# Reading a nanobody interface on HupF

The surface this nanobody covers is a patch of β-strands and adjoining loops on the hydrogenase assembly protein HupF from Streptosporangiales. It presents valine, alanine, leucine, proline and tyrosine side chains, alongside a histidine and several charged residues.

Target sequence: MTSGHCSSGHCVTCSDEAMPVRVVALLPEDLAYVDTGAGHETVSVALVSAEVGDTLLVHAKEAIAVLPRDRHDSGGR

Starting nanobody (VHH): EVQLVESGGGLVQAGGSLRLSCAASGFTGRDLVMGWYRQAPGKQRVVVASILGDGSTRYANSVKGRFTISRDNAKNTVYLQMNSLKPEDTAVYYCARHDPYGDEFFDSWGQGTQVTVSS

Backbone model:
């Protein structure tokens, strides 16, 4: 289970399941501060090209993909 | 929309110091994430220092021990104290502010301030 590696008990990205998270801010040394929906965590973005506002697929604290995002709101026609 | 205004850049000799300021308009009451980025000629923009809402800080290895990010909540201002400057620190420095809960109203970028370090 996912409970062992985060001291606060809030490390959802430590799980063996990949999950989507949203980039809040880029941090030095290929890290990013992300919103997991249950809290905030720091993950590695060394393998992807992440930008603030991106949704990333993260497994074991590592972003493995940048998920597609709609750069336009549908109402912004 | 919140505006960020950088200041404090300039020309300095190697070994010198500069203090960059990033003033934000308005009080938000939120624990925003702030960071300083830099872009040297011909290179990608990179984050050199960040301060999280809880006050914790992170630094790029190339600046650790020389740069200090700090926040003055009374003035809504973030600083980057740059000591022992080297020619490789020459870059345009940008500040950024991000809402950890995704409200784009509170997200903002500055226009950048030039830092040039001569040998």
């Amino acid at each position: 289970m996912t409970s062992g590696h985060c001291s606060s008990g809030h490390c959802v990205t430590c799980s063996d399941e990949a999950m989507p998270v949203r980039v809040v801010a880029l941090l030095p040394e290929d890290l990013a501060y992300v919103d997991t929906g249950a809290g905030h965590e720091t993950v590695s973005v060394a393998l992807v090209s992440a930008e603030v506002g991106d949704t990333l697929l993260v497994h074991a604290k590592e972003a493995i993909a940048v998920l597609p995002r709609d750069r336009h709101d549908s109402g912004g026609r | 929309e919140v505006q960020l205004v950088e200041s404090g850049g300039g020309l300095v000799q190697a070994g010198g110091s500069l203090r960059l300021s990033c003033a934000a308009s308005g009080f938000t009451g939120r624990d925003l994430v702030m960071g300083w980025y830099r872009q040297a000629p011909g290179k990608q923009r990179v984050v050199v220092a960040s301060i999280l809402g809880d006050g914790s800080t992170r630094y790029a290895n190339s600046v650790k021990g020389r740069f200090t990010i700090s926040r003055d909540n009374a003035k809504n201002t973030v600083y980057l104290q740059m000591n022992s400057l080297k020619p490789e620190d020459t870059a345009v420095y940008y500040c950024a502010r991000h809402d950890p809960y995704g409200d784009e109203f509170f997200d903002s970028w500055g226009q950048g301030t030039q830092v040039t370090v001569s040998s």

All structures and binding effects here are computed, not measured. Residues are numbered sequentially along each chain, without an antibody numbering scheme. Each step makes substitutions in the parent, the best binder design so far.

## P100L

If P100L is made, is the predicted result a stronger or weaker binder? Weaker. In CDR3, the binder's P100 rests against target H40, and its backbone hydrogen-bonds to target R22 and H40. The leucine variant cannot be placed reliably on the target. Proline restricts the backbone, so leucine may leave this loop less well arranged.

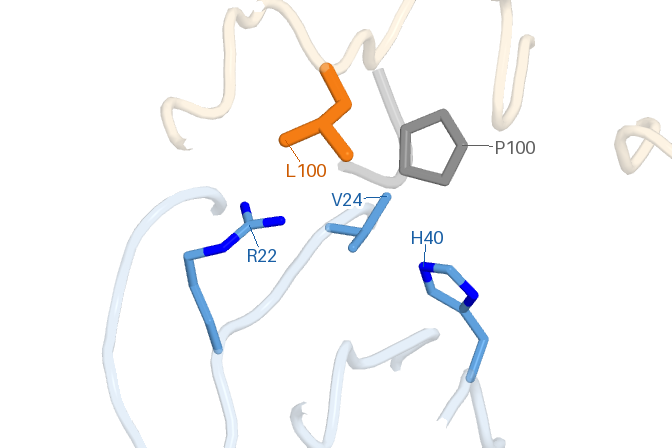
P100L is overlaid on the parent's pose, with the old side chain gray, the new one orange and target R22, V24 and H40 blue. Here and below, any dashes link polar atoms that lie close in one sampled model; a bond that most other predictions lack is treated as absent in the text.

## S50W/D99I

Is the predicted effect of S50W/D99I on affinity enhancing, neutral or detrimental? Strongly detrimental. The binder's S50 in CDR2 only grazes target L26, L27 and P28, while D99 in CDR3 grazes target V24. No dependable pose emerges for the variant. Tryptophan may be too large here, or isoleucine may disturb CDR3, but the two effects cannot be separated.

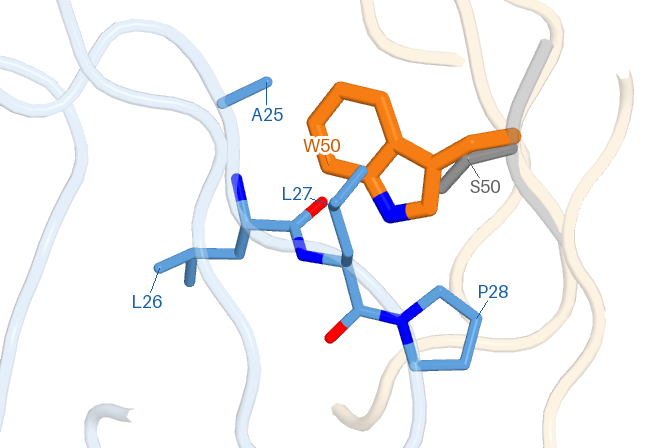
S50W is overlaid on the parent's pose beside target A25, L26, L27 and P28.

## L52I

Is the L52I variant predicted to be a poorer binder than the parent? Yes, far poorer. The binder's L52 in CDR2 lies against target Y33, whereas the variant has no clear placement. Isoleucine matches leucine in size but branches nearer the backbone, suggesting that shape matters here.

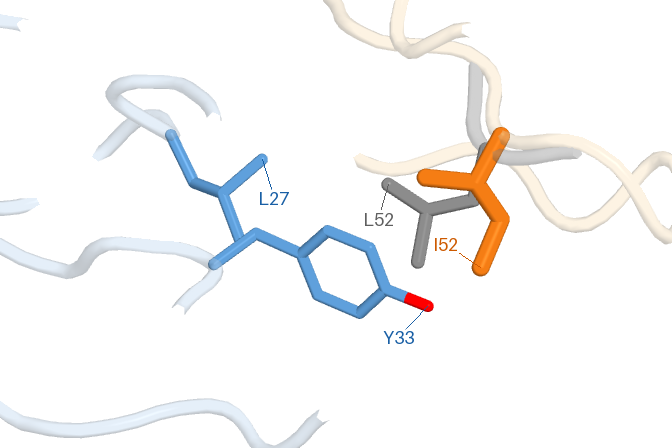
L52I is overlaid on the parent's pose near target L27 and Y33.

## L52F

What does L52F do to the modelled strength of the complex? It weakens it greatly. A phenyl ring could in principle stack on target Y33, where the binder's leucine sits, but no reliable pose results. The larger, flatter side chain may not fit.

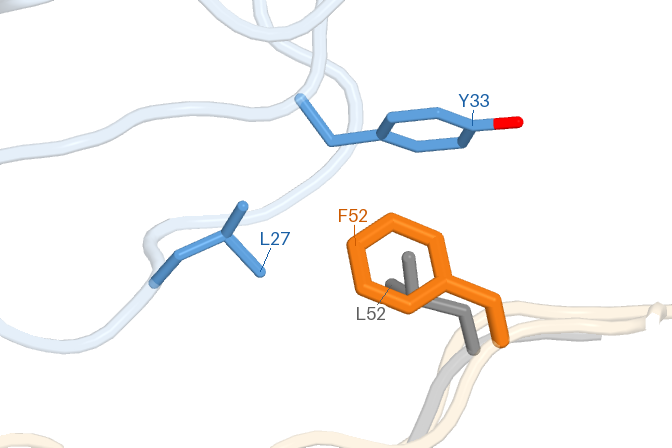
L52F is shown with target L27 and Y33.

## R58W

Is the R58W variant expected to outperform the parent in binding? No, it underperforms by a wide margin. The binder's R58 in CDR2 lies across target L27, P28 and L31. With tryptophan the placement is uncertain, perhaps because its rigid double ring cannot follow this nonpolar patch.

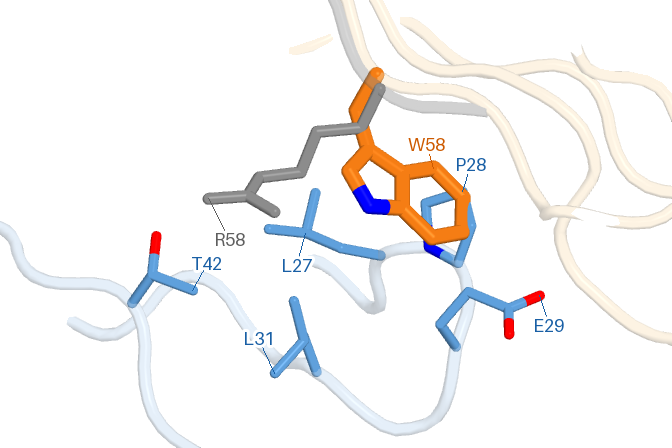
R58W is overlaid on the parent's pose near target L27, P28, L31 and T42.

## R58Y/P100E

Is the R58Y/P100E variant predicted to hold the target as well as before? Yes, and even better, so it becomes the parent. The binder's Y58 keeps arginine's contacts with target L27, P28 and L31, and also touches and hydrogen-bonds to target T42. Its E100 only brushes target H40, giving up proline's backbone hydrogen bonds. Elsewhere, binder F105 gains contact with target V24, while binder V47 loses target L26.

A single ring with a polar tip plausibly suits a nonpolar patch bordered by threonine, although neither substitution can take the credit alone.

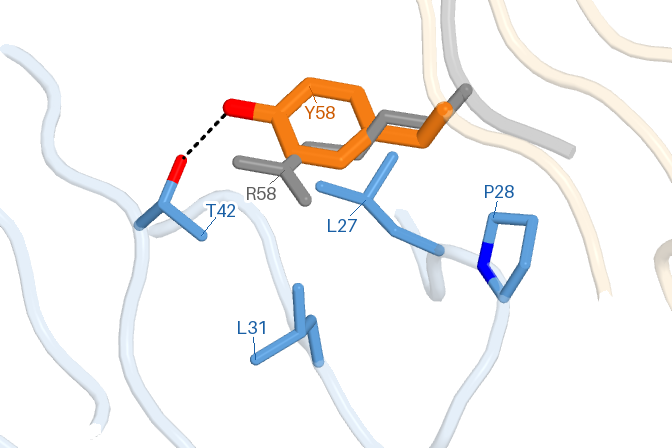
R58Y is shown with target L27, P28, L31 and T42.

## L52F with Y58 and E100 in place

If L52F is made in this parent, is the computed binding stronger or weaker? Much weaker. The binder's leucine still meets target Y33, and phenylalanine again leaves the pose unresolved. The same result in two backgrounds points to a local problem of fit.

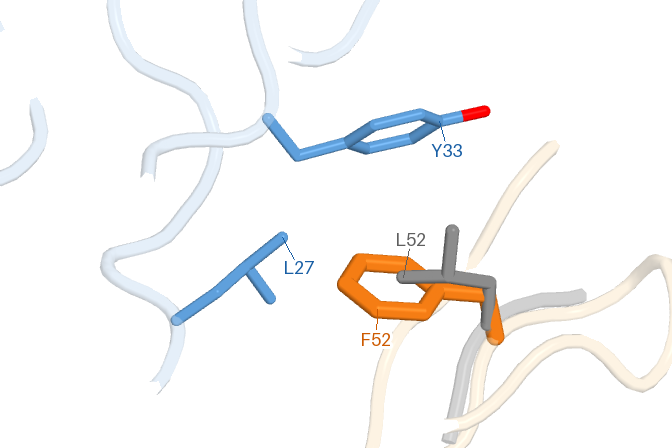
L52F is overlaid on the parent's pose beside target L27 and Y33.

## L52I/Y58K

How would you classify the effect of L52I/Y58K on predicted affinity? Strongly detrimental. The parent's L52 contacts target Y33, and its Y58 spans target L27, P28, L31 and T42. The variant yields no trustworthy pose. Lysine lacks tyrosine's ring and hydroxyl, but L52I alone is already costly in the starting design, so lysine's share is unknown.

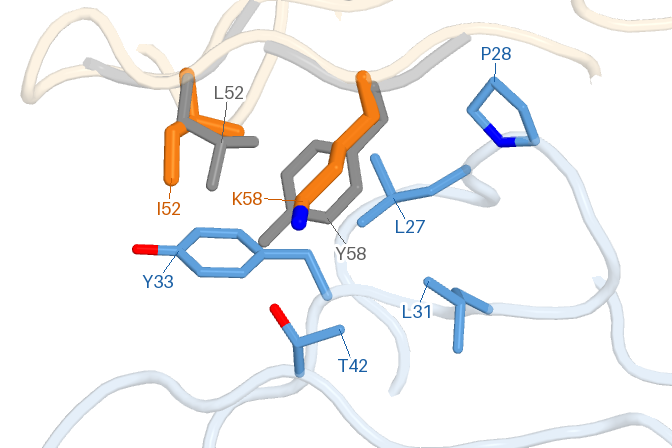
L52I/Y58K is overlaid on the parent's pose with target L27, P28, L31, Y33 and T42.

## F105Y

Is the F105Y variant modelled as a poorer binder than the parent? No, it is a better one, and Y105 is carried forward with Y58 and E100. In CDR3, the binder's F105 touches target R22 and V24. Tyrosine keeps V24, trades R22 for target D35, and hydrogen-bonds to target D35 and H40. The binder's H98 also gains a hydrogen bond to the backbone of target V24.

The only chemical addition is a hydroxyl, which probably helps by finding polar partners while the ring stays on the valine.

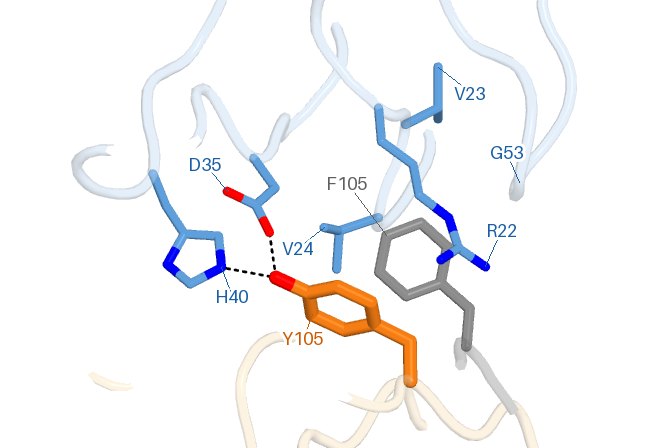
F105Y is shown with target R22, V24, D35 and H40.

## H98Y

What does H98Y do to the predicted strength of the complex? It weakens it. The binder's H98 in CDR3 touches target A25 and hydrogen-bonds to the backbone of target V24. Tyrosine lies against target V24, A25 and V52 but lacks that bond. Broader nonpolar contact apparently does not repay the loss.

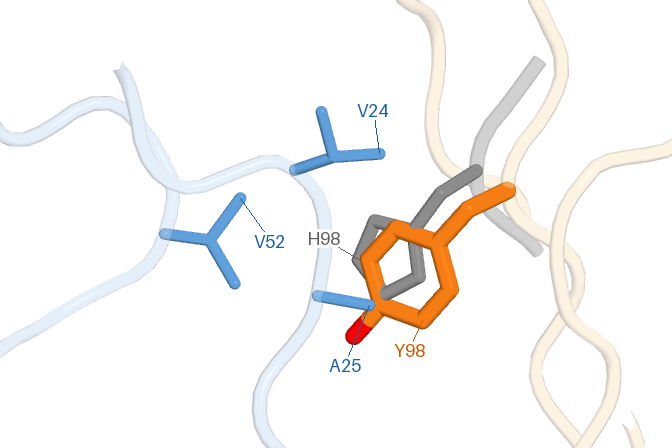
H98Y is shown with target V24, A25 and V52.

## R30S/Y105F

Does R30S/Y105F outperform the parent in computed binding? No, it underperforms. In CDR1, the binder's R30 only skims target H40, and serine makes no lasting contact. Binder F105 returns to target R22 and V24 without the bonds to D35 and H40, and binder H98 loses its bond to the target backbone. Reversing F105Y probably explains the decline, though R30S may contribute.

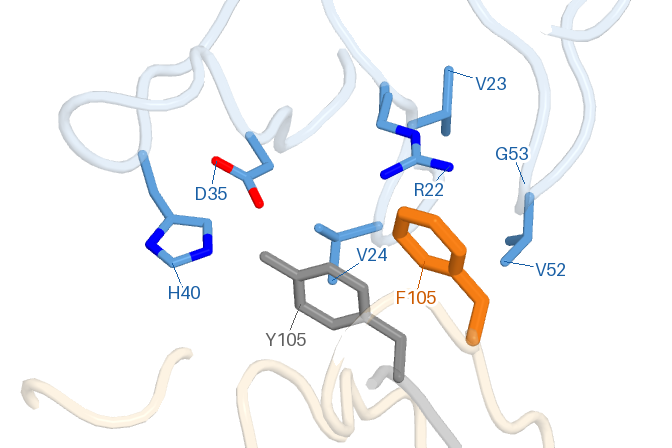
Y105F is shown with target R22, V24, D35 and H40.

## L32Y/Y58R

Is the L32Y/Y58R variant expected to hold the target as well as before? No, far less well. The binder's L32 in CDR1 sits against target V24 and H40, whereas Y32 finds no steady partner. In this parent, Y58 covers target L27, P28 and L31 without the earlier T42 bond, and arginine reaches only L27 and P28.

Binder E100 now touches target V24 and hydrogen-bonds to target H40, while binder Y105 loses its own H40 bond. E100 also comes close to target D35, another negative charge. Lost packing and charge repulsion could both contribute.

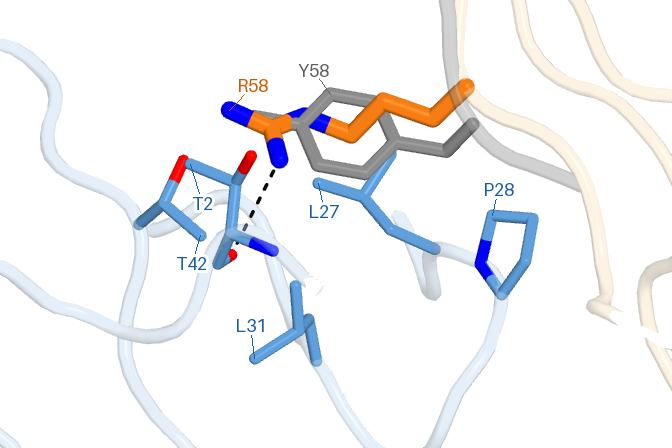
Y58R is shown with target L27, P28, L31 and T42.

## S50N/Y58A

With S50N/Y58A, would you expect a stronger or weaker binder? The prediction is much weaker. The binder's N50 settles against target L27, which serine only grazes, but A58 retains just target P28, losing L27 and L31. Removing the ring is a plausible cause, though this step does not isolate it.

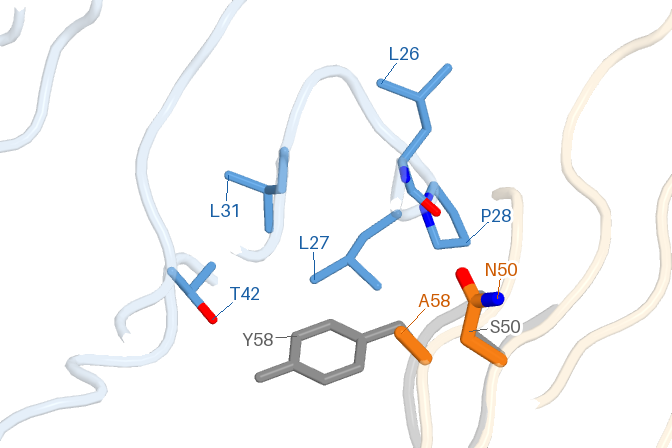
S50N/Y58A is shown with target L26, L27, P28 and L31.

## L32K/Y58W

Is L32K/Y58W enhancing, neutral or detrimental for modelled affinity? Strongly detrimental. The parent's L32 meets target V24 and H40, and its Y58 meets target L27, P28 and L31. The variant cannot be positioned with confidence. Lysine puts a charge at a packing position, and tryptophan at 58 also fares badly in the starting design, so either could be responsible.

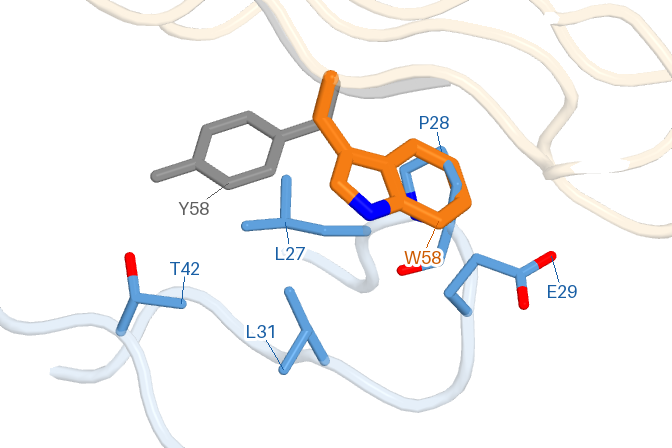
Y58W is overlaid on the parent's pose near target L27, P28, L31 and T42.

## S50M/Y58F

Is S50M/Y58F predicted to bind more poorly than the parent? Yes, more poorly. The binder's M50 makes fuller contact with target L27 and P28 than serine does, and F58 keeps tyrosine's contacts with target L27, P28 and L31. These contacts do not explain the decline.

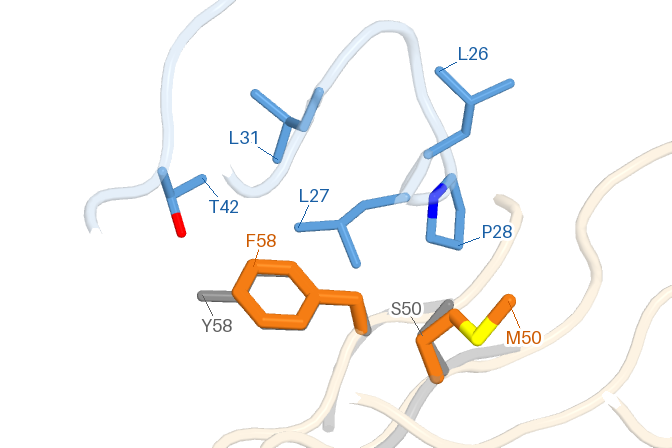
S50M/Y58F is shown with target L27, P28, L31 and T42.

## D107E

What does D107E do to the computed strength of the complex? Nothing notable, and the parent is kept. In CDR3, the binder's D107 lightly brushes target V24 and V52, and glutamate brushes only V52. A longer side chain with the same charge seems to matter little at this margin.

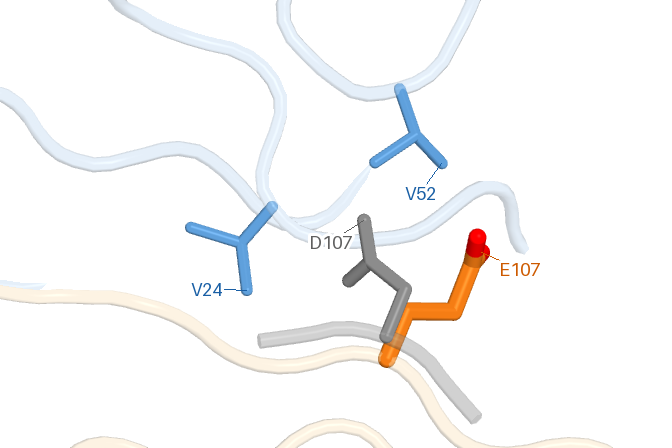
D107E is shown with target V24 and V52.

## What this HupF surface asks of a binder

The best design overall carries R58Y/P100E/F105Y. It is predicted to bind far better than the starting nanobody, with moderate confidence in the modelled interface.

Final sequence: EVQLVESGGGLVQAGGSLRLSCAASGFTGRDLVMGWYRQAPGKQRVVVASILGDGSTYYANSVKGRFTISRDNAKNTVYLQMNSLKPEDTAVYYCARHDEYGDEYFDSWGQGTQVTVSS

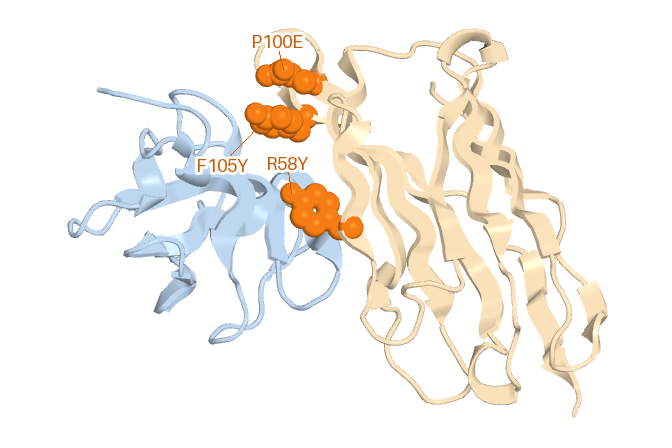
The final complex shows the target in pale blue and the binder in pale orange, with the R58Y/P100E/F105Y side chains as orange spheres.

The predictions favor well-fitted nonpolar contacts supported by specific hydrogen bonds. In the binder's CDR2, they favor leucine at 52 against target Y33 and tyrosine at 58 across target L27, P28 and L31, although Y58 arrives together with E100. In CDR3, they favor tyrosine at 105, bonding to target D35 and H40, and histidine at 98, bonding to the backbone of target V24.

Binder L32 adds packing against target V24 and H40. Other contacts persist but go untested: binder V33 with target A25 and Y33, framework V47 with target L27 and P28, and framework N61 hydrogen-bonding to target E29.

The predictions argue against isoleucine or phenylalanine at binder position 52, tryptophan at 58, tyrosine at 98, leucine at 100 and removal of the hydroxyl at 105. Replacing L32, S50 or Y58 also fares poorly, though that evidence comes from paired substitutions. On this surface, shape and well-placed polar groups appear to count for more than added bulk.